Substitutions in a minibinder against Psychroflexus phosphoglycerate mutase

Target, phosphoglycerate mutase from Psychroflexus (possibly a single domain): MKRLILLRHGKSAWDNNLPDKKRPLKSRAFEDVEQVANAFQNENNYFFTMYSSPAIRAQTTAKLFAEKLKDRVEAFHIKEEFYTFDASEVVQLVLNLPDASDNILLVGHNPAYTQLINYFCEDASIDNLPTTGLVELQFKAKNWNTIKNAKLSLSIFPKNLRD

Starting minibinder: SEAERLKRKHREALQTGQSKEEARRYLREQKRFAEERADGEDGAFFRDFAYMASVLDRMSDEEVDDDDVLNYMRALAQRHGIEV

In silico complex, binder last:
Amino acid sequence: MKRLILLRHGKSAWDNNLPDKKRPLKSRAFEDVEQVANAFQNENNYFFTMYSSPAIRAQTTAKLFAEKLKDRVEAFHIKEEFYTFDASEVVQLVLNLPDASDNILLVGHNPAYTQLINYFCEDASIDNLPTTGLVELQFKAKNWNTIKNAKLSLSIFPKNLRD
Amino acid sequence: SEAERLKRKHREALQTGQSKEEARRYLREQKRFAEERADGEDGAFFRDFAYMASVLDRMSDEEVDDDDVLNYMRALAQRHGIEV
């Protein structure tokens, strides 16, 4: 009924001379996003709305992903409030998502996303959501503010797509 | 307070933009200090700090992206009002 897809931004450059929001993706991330997007497209056939952190690494990941899945993206938003590393802040954002959107994809940051997955999934856990890692959570709920227990229905990690 | 002292060190570690190796060393150096104070005054901060340091210390290099160390440090800062 409600699907929350979490996509961690792609691998980014470590550069002490840039503000965190301005750190760019490494070149490998472009291939990783293409591979993850293709795998997601092959696993699902629903339309979804995207929200992204404004950090350059997240925006670039989100735009690349959206371009590969453009026929399925209903709306695309870059919102300052999605620039957060704290899981409790992301929980509040998710509880306030619009109920008209049943399938929502968020592009953002660890550890918030790893902790969010483990918070909602009682029967499953992950040690770490890797860069460009994607997880789909399914909730038996009509409203985002009533979601409780998720089924982890899909995980796509770049290392599992490389040969 | 000892919490404010550690919060100040945490802010400084984030502000210097040091390597991930230097950030990991900072966390290891402060882990025991936080563990010893987890049940006392400001215990919530010290428990969260010790947990973060333990999680990062146990993660293999294959599971840890370059960003993860600083992002965990930023999450702690956001939760406990450490302005960076």

All structures and binding effects described here were computed, and none was measured.

1. Asp66→Leu and Ala75→Tyr gave a poorer predicted binder than the starting design, which remained the template (the best design so far). Both positions lay in binder helix 4, where Asp66 had rested against target Trp14 and Ala75 against target Phe85 and Pro111. The mutant could not be placed reliably, so its contacts were unknown. Tyrosine may have been too bulky for the space that alanine filled, but its effect could not be separated from that of the leucine.

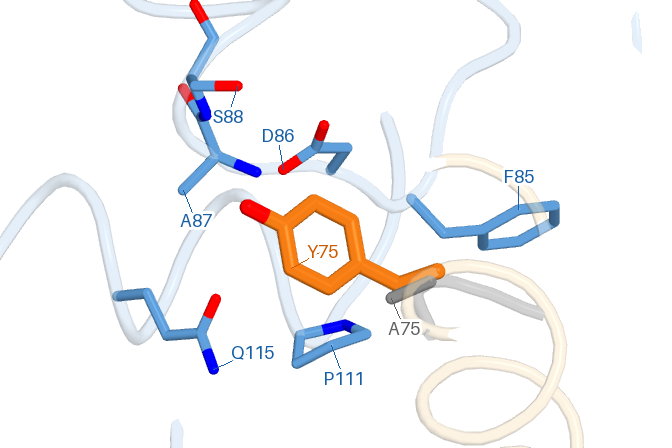
Ala75→Tyr laid onto the template pose near target Phe85, Pro111 and Gln115, with the old side chain in gray, the new one in orange and target residues in blue. Throughout, dashed lines are the polar contacts of just the one model drawn; the text follows the consensus of the predictions, so the two can differ.

2. Asn71→Leu with Arg74→Trp was strongly disfavored by the calculation. In template helix 4, Asn71 hydrogen-bonded to the backbone of target Asn110, Arg74 formed a salt bridge with target Asp20, and both touched target Phe85. No dependable binding mode emerged for the mutant, which was dropped. Neither new side chain could reproduce those polar interactions, a possible reason for the result.

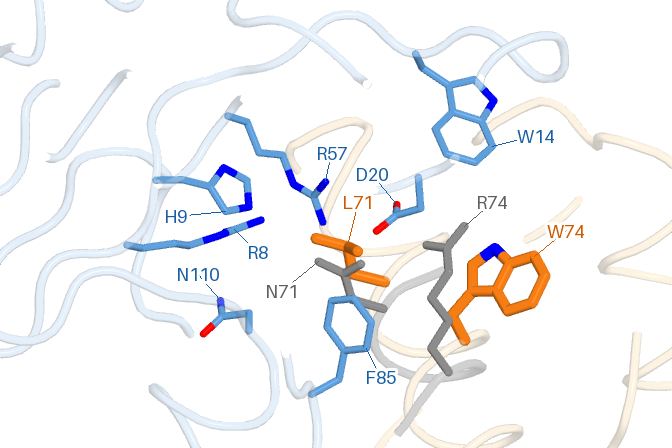
Asn71→Leu and Arg74→Trp, with target Arg8, Asp20, Phe85 and Asn110.

3. Asp65→Asn plus Arg74→Lys was expected to reduce affinity and was not kept. Binder Asp65, in the loop before helix 4, had paired with target Lys11 and hydrogen-bonded to target Thr131. The mutant's position on the target was uncertain. Neutral asparagine would give up the salt bridge, while lysine would keep the charge at position 74 but lack arginine's flat end group, which may have suited target Phe85.

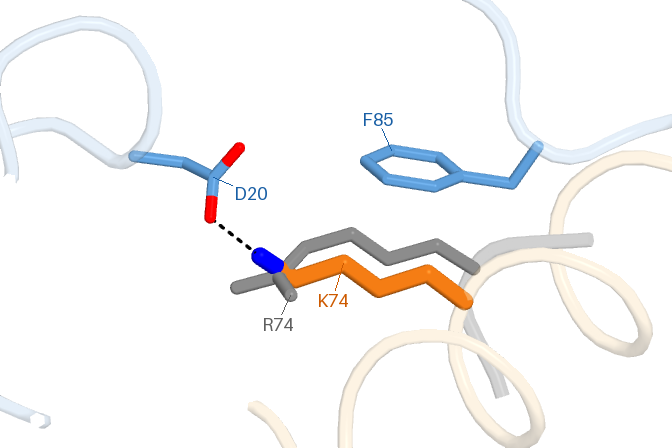
Arg74→Lys beside target Asp20 and Phe85.

4. Asp65→Glu and Arg74→Tyr produced a much better predicted binder, which became the template. Glu65 kept the hydrogen bond to target Thr131 and changed its salt-bridge partner from target Lys11 to Arg28. Tyr74 still lay against target Asp20 and Phe85. It gave up the salt bridge to Asp20, but also removed a positive charge from the vicinity of target Arg23. Elsewhere, binder Gly17, Ala23 and Asp66 gained interactions with target Trp14, while binder Met59 and Asp67 lost theirs with target Asn128 and Arg57, respectively. Relief of repulsion and the longer reach of glutamate could each have contributed.

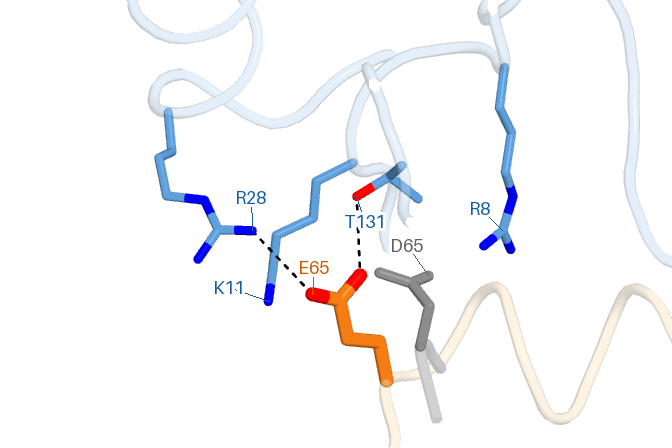
Asp65→Glu among target Arg8, Lys11, Arg28 and Thr131.

5. Asp66→Glu with Tyr72→Asn, both in helix 4, was predicted to be highly deleterious, and the template stood. Glu66 stayed against target Trp14 and formed a salt bridge with target Lys26, but lost the hydrogen bond to the Trp14 backbone. Asn72 hardly reached target Pro111, on which tyrosine had rested. Binder Glu65 gained a salt bridge to target Lys11, and binder Asn71 lost a hydrogen bond to target Arg8. The added charge pairs apparently did not make up for the lost packing and hydrogen bonds.

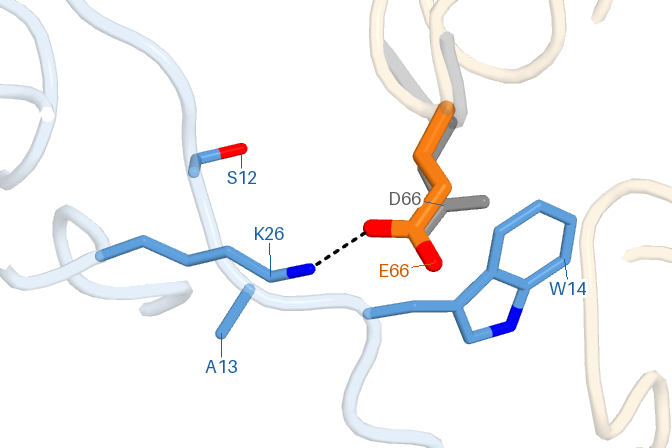
Asp66→Glu with target Ser12, Ala13, Trp14 and Lys26.

6. Ala23→Arg and Tyr72→Trp were together expected to reduce affinity greatly and were discarded. Ala23, in binder helix 2, had sat against target Trp14, whereas arginine found no stable partner. Trp72 retained tyrosine's contact with target Pro111. The binder shifted, gaining contacts with target Asp127 and Asn128 but bringing its own Glu63 near the like charge of Asp127. Binder Gly17 lost its backbone hydrogen bonds to target Trp14 and Asn16, and binder Lys20 left Trp14. Either larger side chain could have forced this movement.

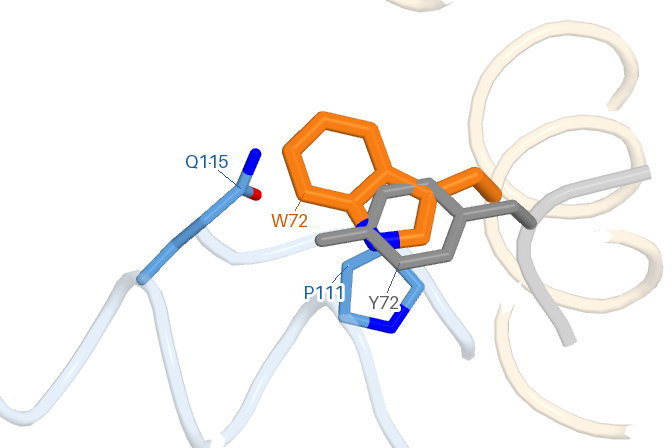
Tyr72→Trp next to target Pro111 and Gln115.

7. The Ser19→Gly, Gln78→Asn mutant was a poorer predicted binder than the template and was set aside. Gln78, in helix 4, had hydrogen-bonded to target Thr84, Glu89 and the Phe85 backbone. Asparagine, shorter by one methylene, only grazed Phe85, suggesting that the amide needed its full reach. Loop position 19 made marginal contact with target Trp14 before and after, but neighboring binder Lys20 lost its packing there, so the glycine may also have mattered.

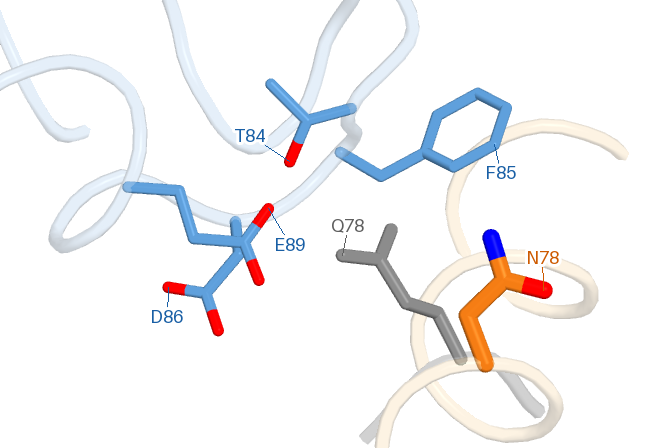
Gln78→Asn with target Thr84, Phe85, Asp86 and Glu89.

8. Lys20→Glu combined with Tyr51→Phe was heavily disfavored by the calculation, leaving the template unchanged. Lys20 in helix 2 had lain against target Trp14, which glutamate scarcely touched. In helix 3, Tyr51 had only brushed target Gln115, and phenylalanine made no lasting contact. A long, cationic lysine generally suits an indole ring better than a carboxylate does, although an effect of losing the tyrosine hydroxyl could not be excluded.

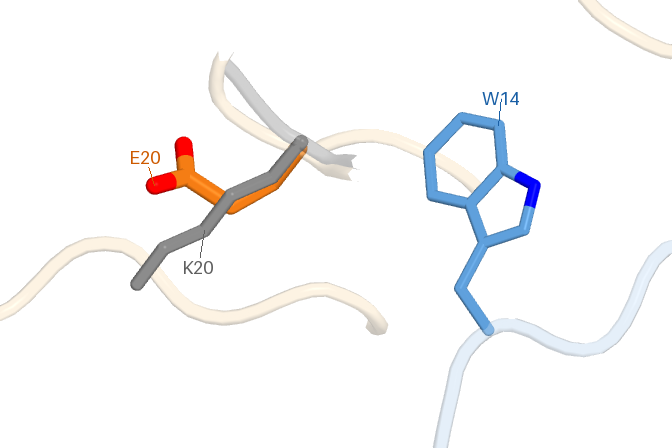
Lys20→Glu beside target Trp14.

9. Leu70→Tyr and Gln78→Arg made a far poorer predicted binder, and neither was retained. In template helix 4, Leu70 packed against target Trp14 and Arg23, and Gln78 hydrogen-bonded to target Thr84, Phe85 and Glu89. Both replacements were larger and may have overfilled their sites, but the modelled complex was too uncertain to show this.

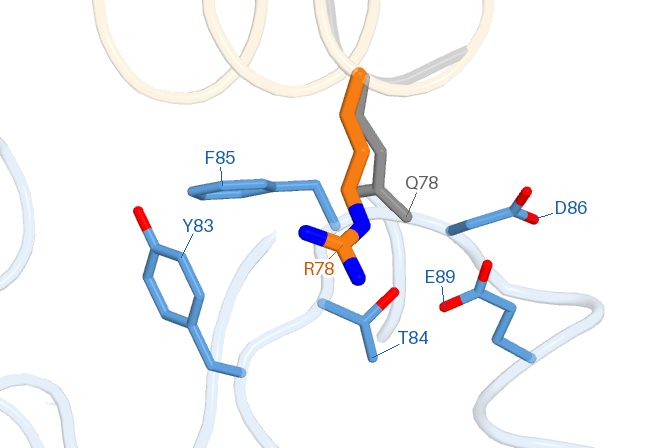
Gln78→Arg laid onto the template pose near target Tyr83, Thr84, Phe85, Asp86 and Glu89.

10. Asn71→Thr plus Gln78→Asn was predicted to be deleterious and was not adopted. Thr71 kept contact with target Phe85 and hydrogen-bonded to the target Asn110 backbone, but lacked asparagine's bond to target Arg8. Asn78 again failed to make glutamine's hydrogen bonds. Binder Asp67 gained a salt bridge to Arg8 while losing contacts with target Ser12 and Thr131, and binder Glu65 added contacts with target Lys11 and Thr131. The resemblance to mutant 7 pointed to a cost of shortening position 78, without isolating it.

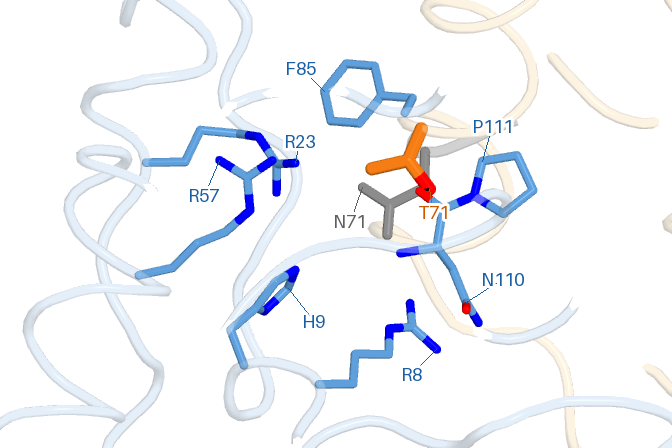
Asn71→Thr among target Arg8, His9, Phe85 and Asn110.

11. Leu14→Ile with Glu65→Gly was expected to reduce affinity, so the template was kept. Either residue at position 14, in helix 1, made only glancing contact with target Asn16. Glycine at position 65 removed the salt bridge to target Arg28 and the hydrogen bond to target Thr131, leaving a faint contact with target Lys11. Binder Asn71 also switched its hydrogen bond from target Arg8 to the Asn110 backbone. Loss of the acidic side chain, perhaps with a more flexible loop, seemed the likelier cause.

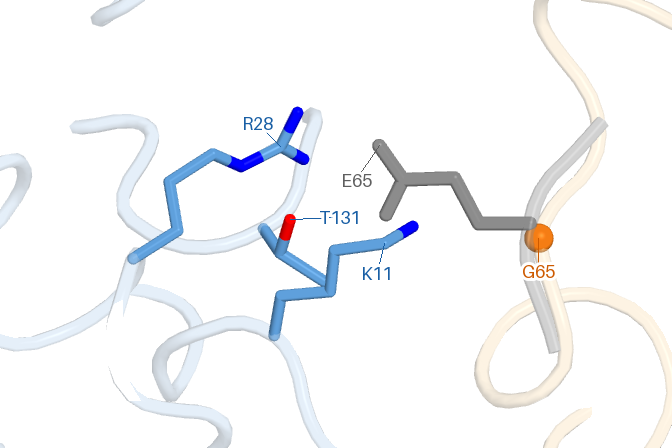
Glu65→Gly with target Lys11, Arg28 and Thr131.

12. For Ser19→Thr and Tyr72→Gln, the prediction was strongly deleterious, and the pair was dropped. Thr19 skimmed target Trp14 as serine had, and Gln72 still met target Pro111, so the direct contacts explained little. However, binder Gly17 lost its backbone hydrogen bonds to target Trp14 and Asn16. The branched threonine may have disturbed that loop, or glutamine may have covered the proline less well than an aromatic ring.

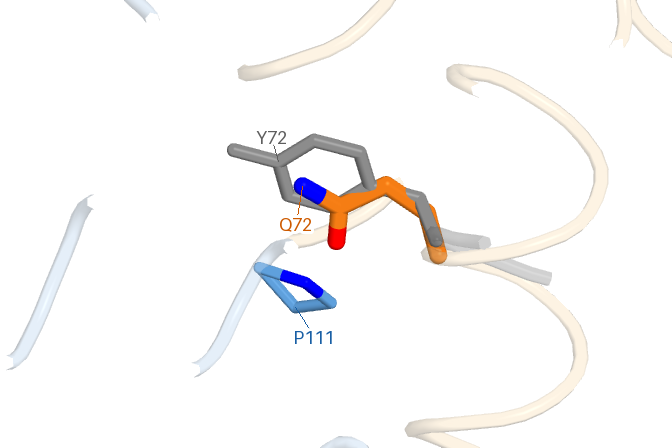
Tyr72→Gln beside target Pro111.

13. Gly17→Leu and Asp67→Glu yielded a much poorer predicted binder, which did not replace the template. Leu17 preserved the loop's backbone hydrogen bonds to target Trp14 and Asn16. Asp67, in helix 4, had been closely fitted among target Arg8, His9, Ser12, Arg23 and Thr131. Glutamate kept the Arg23 salt bridge and added one to target Arg57, but lost the packing on Ser12 and the hydrogen bonds to Arg8 and the Ser12 backbone. Binder Lys20 and Asp66 also lost interactions with Trp14, as did binder Leu70 with Arg23. The longer acid may have fitted this tight site badly.

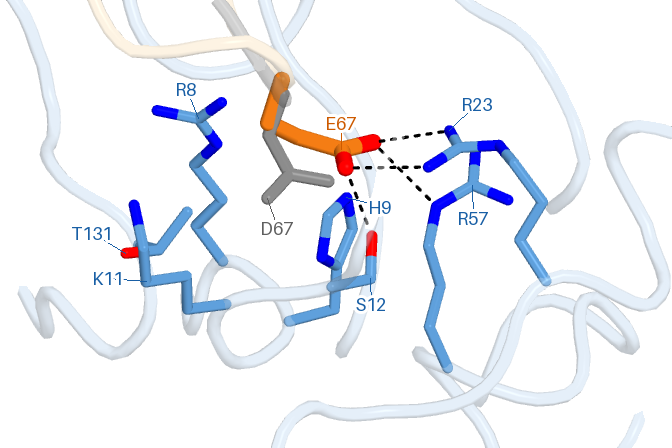
Asp67→Glu among target Arg8, His9, Ser12, Arg23, Arg57 and Thr131.

14. Gly17→Leu and Asn71→Glu were expected to enhance affinity greatly, and both entered the template. Leu17 again made the same backbone hydrogen bonds as glycine. Asn71 had hydrogen-bonded to target Arg8 and touched target Phe85 and Asn110. Glu71 formed salt bridges with target Arg8 and Arg57, hydrogen-bonded to target His9, His109 and the Asn110 backbone, and stayed against Phe85. Binder Met59 and Glu65 gained packing on target Asn128 and Thr131, respectively. A carboxylate in this pocket of arginines and histidines was the most plausible source of the gain, although neither substitution was tested alone.

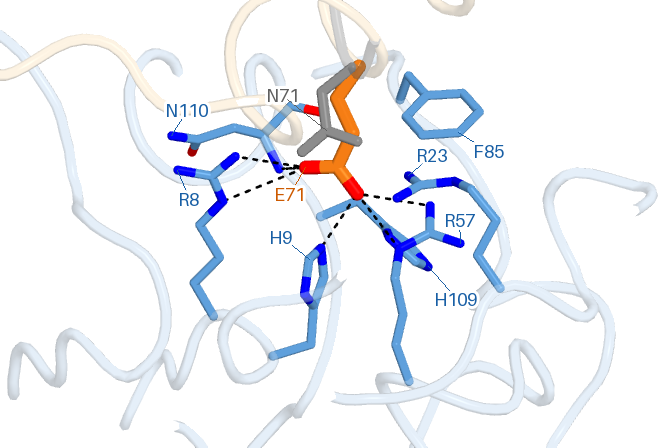
Asn71→Glu among target Arg8, His9, Arg57, Phe85, His109 and Asn110.

15. Leu70→Ser with Glu71→Ala was disfavored by the calculation relative to the new template and was not kept. Ser70 still touched target Trp14 and replaced leucine's packing on target Arg23 with a hydrogen bond. Ala71 merely rested on target Asn110, without glutamate's salt bridges and hydrogen bonds. Binder Glu65 regained a salt bridge to target Arg28, while binder Lys20 came away from Trp14. Taking the acid out of the basic pocket probably contributed, and the smaller side chain at position 70 may have too.

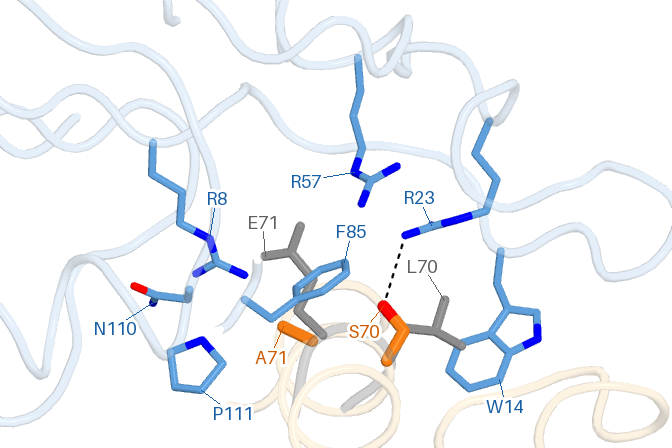
Leu70→Ser and Glu71→Ala, with target Arg8, Trp14, Arg23, Arg57 and Asn110.

The best design overall was mutant 14, a far better predicted binder than the starting design, with a confidently modelled interface. It carried Gly17→Leu, Asp65→Glu, Asn71→Glu and Arg74→Tyr.

Final sequence: SEAERLKRKHREALQTLQSKEEARRYLREQKRFAEERADGEDGAFFRDFAYMASVLDRMSDEEVEDDDVLEYMYALAQRHGIEV

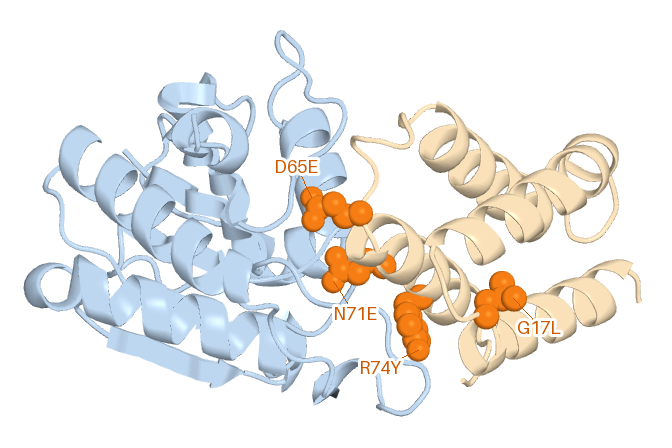
The final complex, with the target in pale blue, the binder in pale orange and the side chains that differ from the start as orange spheres.

The predictions favored a binder that presented acids from helix 4 to the target's basic pocket: Asp67 toward target Ser12 and Arg23, Asp68 toward target Arg8, and Glu71 toward target Arg8, His9, Arg57 and His109. Length appeared to matter along with charge, with aspartate preferred at binder positions 66 and 67, glutamate at 65 and 71, and glutamine at 78. Around this center, the favored design placed Tyr72 on target Pro111, Tyr74 on target Asp20 and Phe85, and the small Ala75 against Phe85 and Pro111. A second patch surrounded target Trp14 with binder Lys20, Ala23, Asp66, Val69 and Leu70, supported by backbone hydrogen bonds from position 17.

Because substitutions came in pairs, these preferences for single positions remained inferences. The calculations disfavored mutants that removed the acid at binder position 65 or 71, added bulk at 23, 70 or 75, replaced Tyr72 or Gln78, or reversed the charge at 20. Extra salt bridges were not enough when they came with a loss of close packing and backbone hydrogen bonds around target Ser12 and Trp14.